# Edits to a minibinder against competence protein TfoX

The target was competence protein TfoX from Bacteroidota, or possibly one domain of it.

Target sequence: MEELSKLPNIGKTLAEKLVLIGIENASQLRNTGTENVFIRLKTVDKDACINMLCAIEGAILGIRWHDLEKVRKEELKAFFRMTNIS

Starting binder: SAIEQIDAAVEVAKRIIAGLPPDSDDAKSLKIQLESFKDLRRMFEARQARLAAVDGGSEEGRELRSELATLERYLERQLRDLRELQ

Computed backbone of the complex, before any changes:
Amino acid sequence: MEELSKLPNIGKTLAEKLVLIGIENASQLRNTGTENVFIRLKTVDKDACINMLCAIEGAILGIRWHDLEKVRKEELKAFFRMTNIS
Amino acid sequence: SAIEQIDAAVEVAKRIIAGLPPDSDDAKSLKIQLESFKDLRRMFEARQARLAAVDGGSEEGRELRSELATLERYLERQLRDLRELQ
């Protein structure tokens, strides 16, 4: 199983938060999926931001978040706004 | 409806989980996804209820419809992924 810390965009702080929600490795991260992971992350980090959402997507794809396709970035931004409305 | 689709997806996920080793990565990932579906259902319900209470032609009504469309696209992806596990 590939460790989270070996994925792009995932530093120690984000990796620790992922472990808190039950994601311990790259396989679990990929299988759970970006949006599902982010929803759970917001339960333990109220300051979870759009950059963190994009970082997760990039990590799953194996690319830096800045290299995400424009259409996908816009989808994630729309999703992020939705998660911030109560 | 999207609520019916979410409820169906939750039941499918529960059945898949029941057939997996409890500590497997797949089971752990699906349990996280199941919790995310429950959160998504709540987000969907809140917006549908608010949309029913406001003028659909208002700025708030248009924003709510846009947010629901984002949720629907995300749900379609989740249903596709879940079907592939079956």
């Amino acid at each position: 199983m590939e460790e989270l810390s070996k994925l792009p965009n995932i530093g120690k702080t984000l990796a620790e938060k992922l472990v808190l929600i039950g994601i311990e490795n790259a396989s679990q991260l990929r299988n759970t999926g970006t949006e599902n992971v982010f929803i759970r992350l917001k339960t333990v980090d109220k300051d979870a931001c759009i950059n963190m959402l994009c970082a997760i997507e990039g990590a799953i794809l194996g690319i830096r978040w800045h290299d995400l396709e424009k259409v996908r970035k816009e989808e994630l931004k729309a999703f992020f706004r939705m998660t911030n409305i109560s | 409806s999207a609520i019916e689709q979410i409820d169906a997806a939750v039941e499918v996920a529960k059945r898949i989980i029941a057939g997996l080793p409890p500590d497997s990565d797949d089971a752990k990932s699906l349990k996280i996804q199941l919790e995310s579906f429950k959160d998504l259902r709540r987000m969907f319900e809140a917006r549908q209820a608010r949309l029913a209470a406001v003028d659909g032609g208002s700025e708030e009504g248009r924003e709510l419809r846009s947010e629901l469309a984002t949720l629907e696209r995300y749900l379609e992806r989740q249903l596709r992924d879940l079907r592939e596990l079956q």

All structures were modeled, and the effects on binding are estimates that have not been tested by experiment.

## S36M

S36M made the starting design a poorer predicted binder. In the binder's second helix, S36 had hydrogen-bonded to the backbone of target N36 and packed against N36 and I39. The mutant could not be placed with confidence, suggesting that methionine was too long for this close approach or that the hydroxyl was needed.

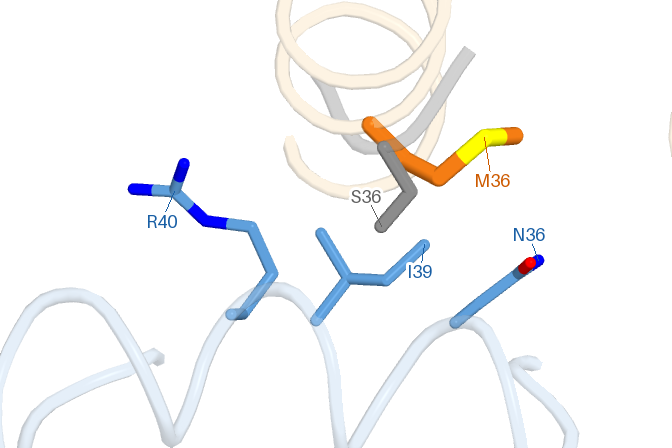
Binder edit S36M near target N36, I39 and R40, with the old side chain in gray, the new one in orange and target residues in blue. Only one of the repeated predictions is pictured each time, with dashes for its possible hydrogen bonds; a bond that most other predictions lack is treated as absent in the text.

## R77Y

With R77Y in the third helix, the mutant was about as good a predicted binder as the incumbent, which was retained. Arginine had formed a salt bridge with target E35 but lay near the like-charged R72. Tyrosine instead hydrogen-bonded to the backbone of target N31 and packed against T32 and N36. The pose shifted: binder I32 gained packing, while D25, D26 and K28 each lost an interaction. These changes may have canceled out.

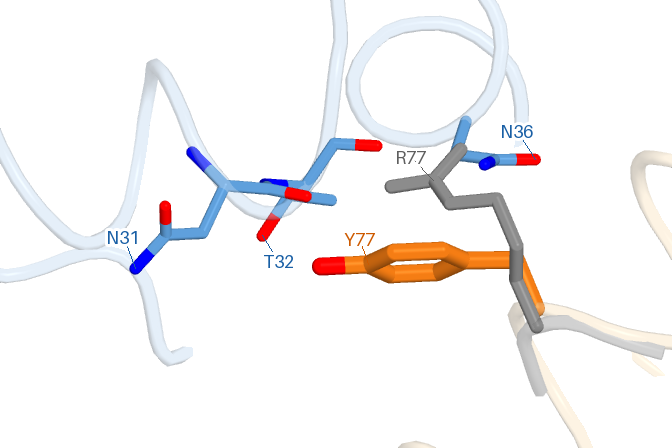
R77Y with target N31, T32 and N36, the old binder superimposed on the new pose.

## D39H

The second-helix edit D39H gave a poorer predicted binder. Aspartate had rested against target I39 and formed a salt bridge with R40. No reliable pose emerged with histidine, which is bulkier and mostly neutral, and so probably could not replace that charge pairing.

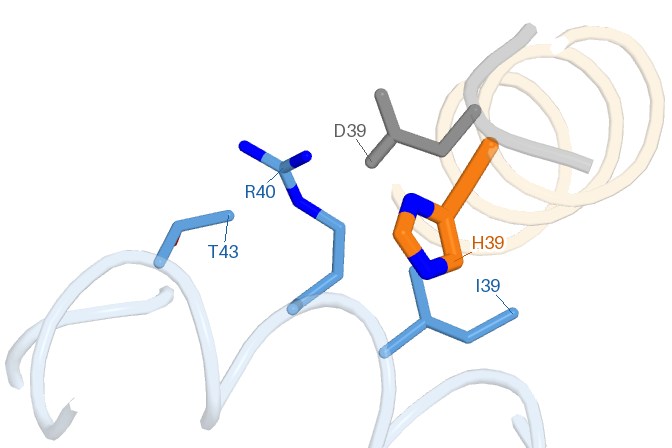
D39H with target I39, R40 and T43, the mutant superimposed on the earlier design's pose.

## R47H

R47H, later in the second helix, produced a far better predicted binder and became the incumbent. Arginine had packed against target M82 and I85 and hydrogen-bonded to the M82 backbone; histidine kept only the packing. Elsewhere, binder L40 reached target I39, and binder K28 lost its salt bridge with target E24. A compact, mostly uncharged ring may suit this hydrophobic patch, although the contacts did not explain so large a gain.

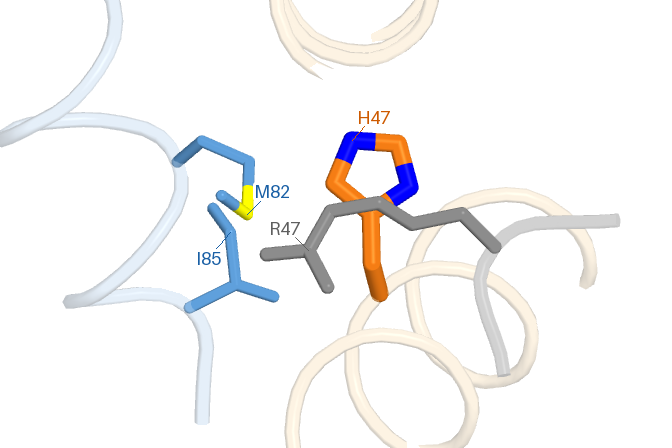
R47H beside target M82 and I85.

## F37I

A poorer predicted binder resulted from F37I in the second helix. Phenylalanine had only grazed target N36, and isoleucine made no consistent contact with the target. Binder M43 gained packing on target I39, and binder Y74 a hydrogen bond to the backbone of target N36, so the contacts left the decline unexplained. The ring may have supported the binder's own fold.

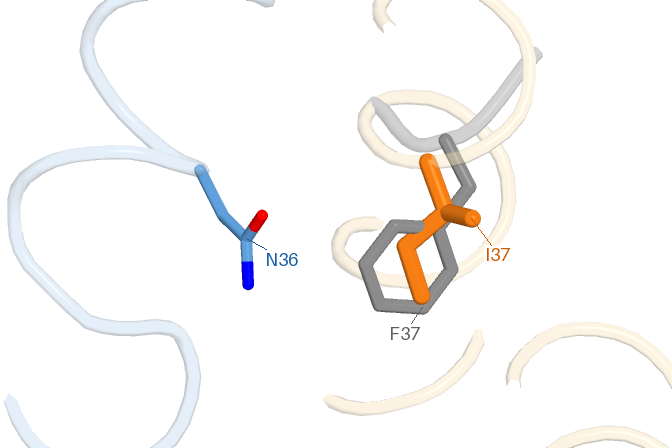
F37I near target N36.

## S29Q

The S29Q mutant was a far poorer predicted binder than the incumbent. Serine, early in the second helix, had packed against target N31, whereas glutamine left the complex without a dependable pose. There may have been too little room for the longer side chain.

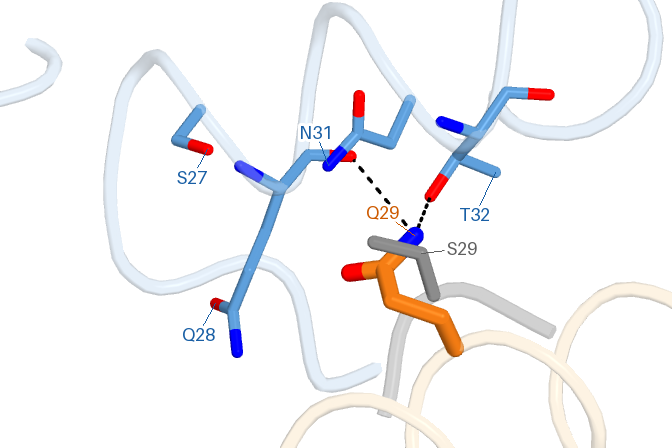
S29Q with target S27, Q28, N31 and T32.

## L71V

L71V, in the third helix, yielded a comparable predicted binder and was not carried forward. Both leucine and valine packed against target M82, so the smaller hydrophobic side chain appeared sufficient for this contact.

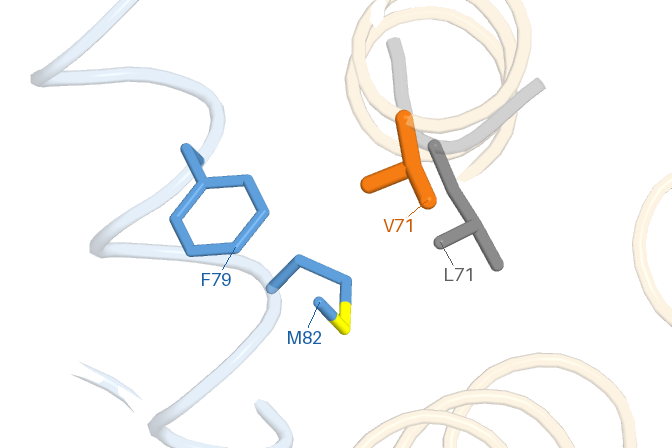
L71V beside target F79 and M82.

## L40F

Introducing L40F into the second helix gave a poorer predicted binder. Leucine had packed against target I39, and phenylalanine reached both I39 and F79. Binder D25, K28 and M43 also gained interactions, but binder S36 lost its packing on target I39, and binder T70 on target A78. The larger ring may have disturbed the fit of the surrounding residues.

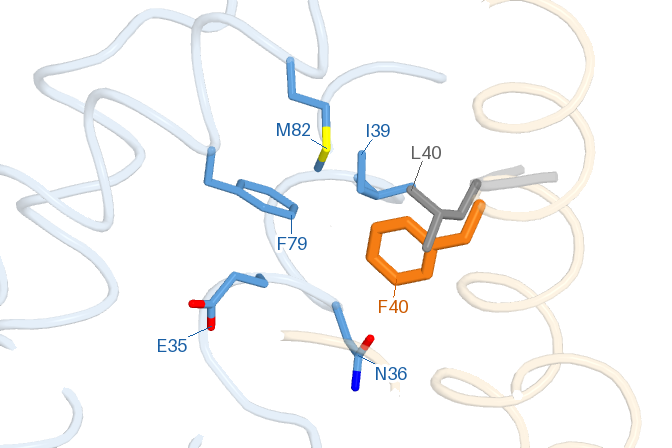
L40F with target E35, N36, I39, F79 and M82.

## S36Q

S36Q led to a far poorer predicted binder. In the incumbent, serine hydrogen-bonded to the backbone of target N36 and nestled against N36, I39 and R40. Glutamine can also form hydrogen bonds, yet like methionine it gave no trustworthy pose. Polarity alone was apparently not enough, and size probably mattered.

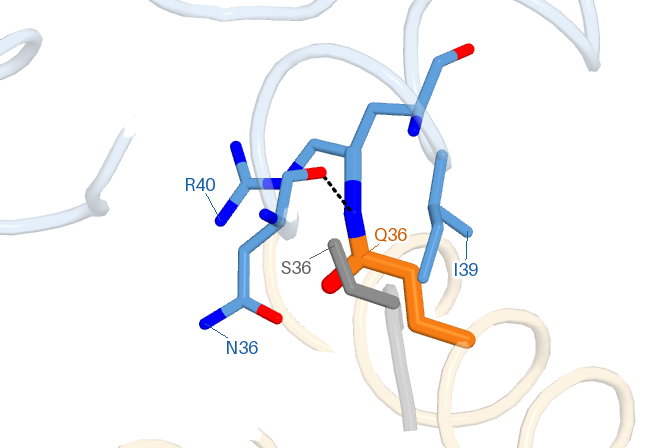
S36Q with target N36, I39 and R40.

## M43Q

With M43Q in the second helix, the design became a far poorer predicted binder. Methionine had packed against target T83, and the mutant's placement was uncertain. Glutamine is similar in length, so its polar amide was plausibly a poor match for the nearby hydrophobic target residues I39, M82 and I85.

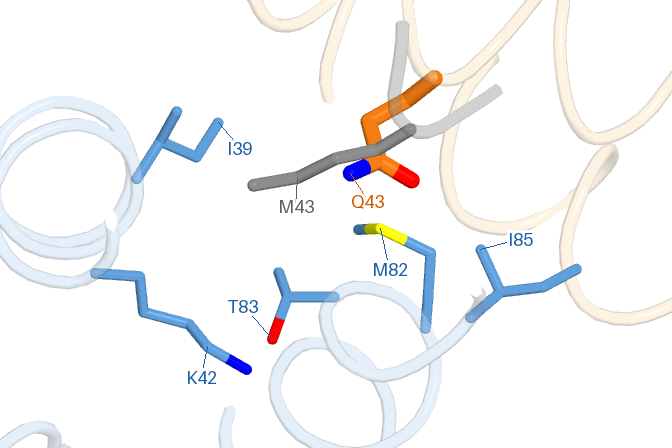
M43Q with target I39, K42, M82, T83 and I85.

## M43Y

M43Y gave a better predicted binder and replaced the incumbent, with R47H retained. Where methionine had touched only target T83, tyrosine packed against I39, M82 and T83. Binder A46 also reached target I85, binder K28 regained its salt bridge with target E24, and binder Y74 hydrogen-bonded to the backbone of target N36. Together with M43Q, this suggested that the site favored a broad, largely nonpolar surface.

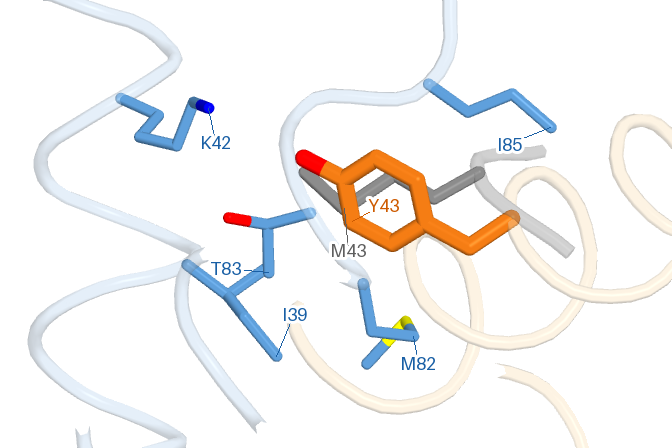
M43Y with target I39, K42, M82, T83 and I85.

## Y74T

The third-helix mutant Y74T was a poorer predicted binder. Tyrosine had packed against target E35 and F79 and hydrogen-bonded to both the side chain and backbone of N36. Threonine kept only the E35 contact, presumably because its hydroxyl could not reach as far. Binder S36 also lost its hydrogen bond to target N36, and binder A46 its contact with target I85. New contacts from binder R50 to target I85 and binder E67 to target R81 evidently did not compensate.

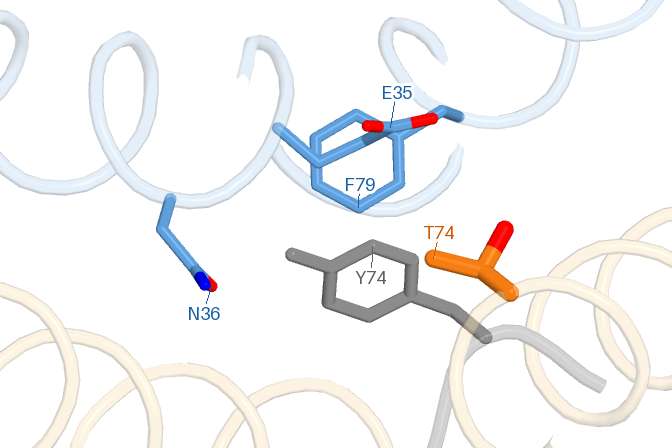
Y74T with target E35, N36 and F79.

## S29G

S29G made for a poorer predicted binder. Serine's packing against target N31 gave way to a hydrogen bond from the glycine backbone to target T32. Binder D25 gained contact with target S27, while binder Q33 lost contact with target T32. Glycine offers no side chain for packing and tends to destabilize helices, and either could have contributed. Given S29Q, a small side chain seemed preferable to a long one or none.

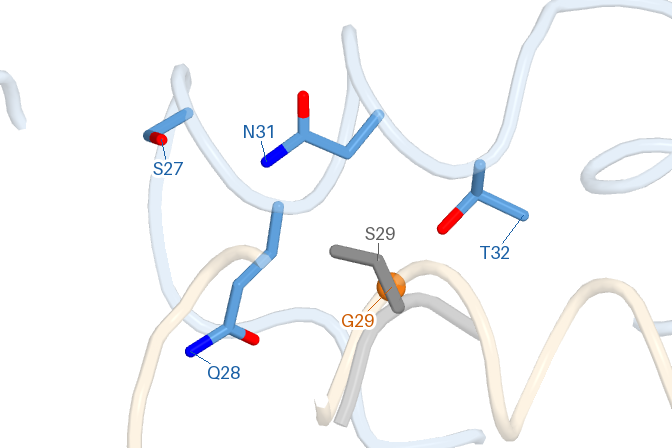
S29G with target S27, Q28, N31 and T32.

## S36I

The design carrying S36I was a poorer predicted binder than the incumbent. Isoleucine still packed against target N36 and R40 but lacked serine's hydrogen bond to N36 and its contact with I39. Binder Y43, R50 and Y74 gained packing, while binder D25 and D26 lost their hydrogen bonds to target Q28 and N31, respectively. The branched side chain may have pushed the early part of the helix out of position.

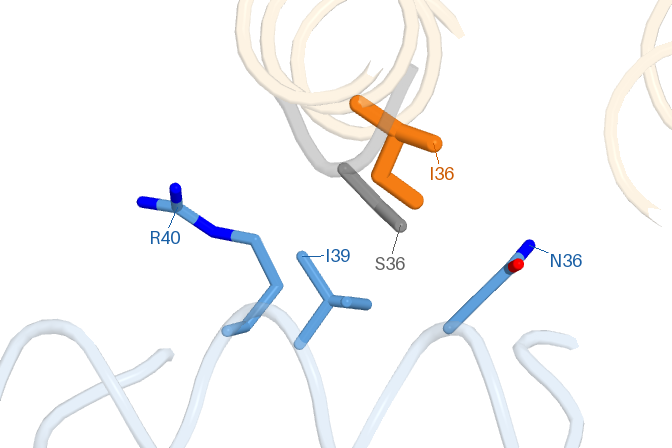
S36I with target N36, I39 and R40.

## I32V

I32V, in the second helix, resulted in a better predicted binder and joined R47H and M43Y in the incumbent. Valine preserved isoleucine's packing against target G22, I23 and T32 and added R40. Binder S29 also came against target Q28, and binder Y43 against target I85. Removing one carbon may have let the helix settle closer while remaining hydrophobic at this site.

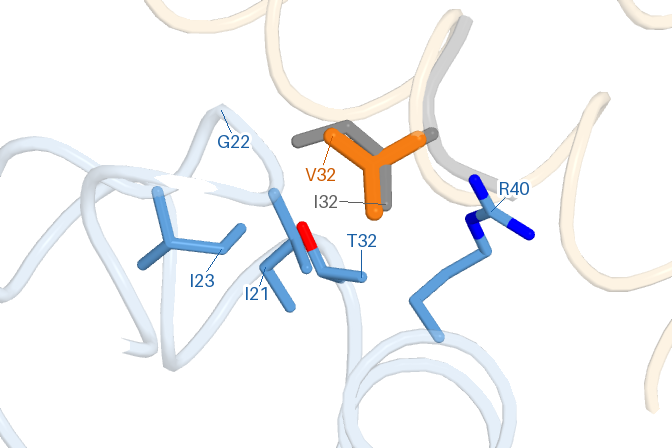
I32V with target I21, G22, I23, T32 and R40.

## S36P

S36P produced a far poorer predicted binder. Serine had hydrogen-bonded to target N36 and packed against N36, I39 and R40, but the proline mutant had no credible pose. Proline lacks both the hydroxyl and the backbone amide hydrogen, and may have distorted the helix in the middle of the interface.

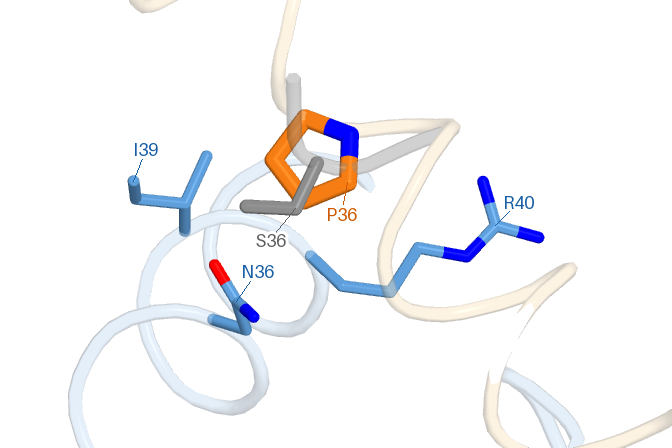
S36P with target N36, I39 and R40.

## Final design and target preferences

The best design combined R47H, M43Y and I32V. It was a far better predicted binder than the starting design, and its interface was modeled with confidence.

Final binder: SAIEQIDAAVEVAKRIIAGLPPDSDDAKSLKVQLESFKDLRRYFEAHQARLAAVDGGSEEGRELRSELATLERYLERQLRDLRELQ

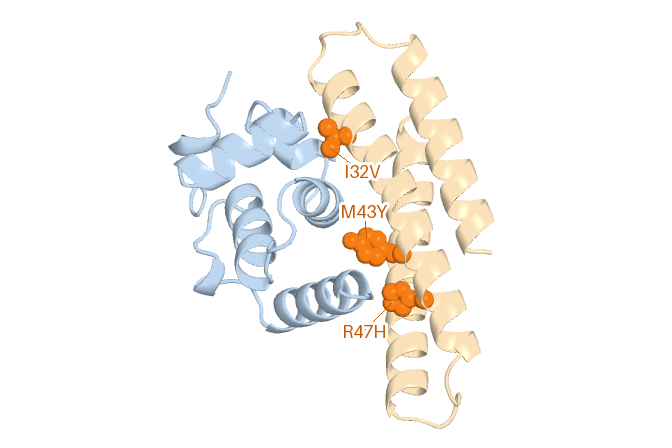
The final complex, with the target in pale blue, the binder in pale orange and side chains that differ from the start as orange spheres.

The predictions favored a binder whose second helix lay close against the target, with small side chains at positions 29, 32 and 36. Serine was preferred at 29, facing target Q28, N31 and T32, and valine at 32, facing G22, I23, T32 and R40. At 36, serine hydrogen-bonded to target N36 and outperformed every replacement tried.

The target surface formed by I39, M82, T83 and I85 favored rings, with tyrosine at binder position 43 and histidine at 47. Leucine was preferable to phenylalanine at 40, while either leucine or valine served at 71. The main polar anchors appeared to be binder D39, paired with target R40, and binder Y74, reaching target N36 while packing on E35 and F79. Binder D25, D26, K28, Q33 and Q78 made further polar contacts but were not varied.

The predictions argued against longer side chains at 29 or 36, glycine at 29, proline at 36 and glutamine at 43. They also favored keeping the charge at 39 and the aromatic rings at 37 and 74. Additional contacts alone did not reliably make a better predicted binder.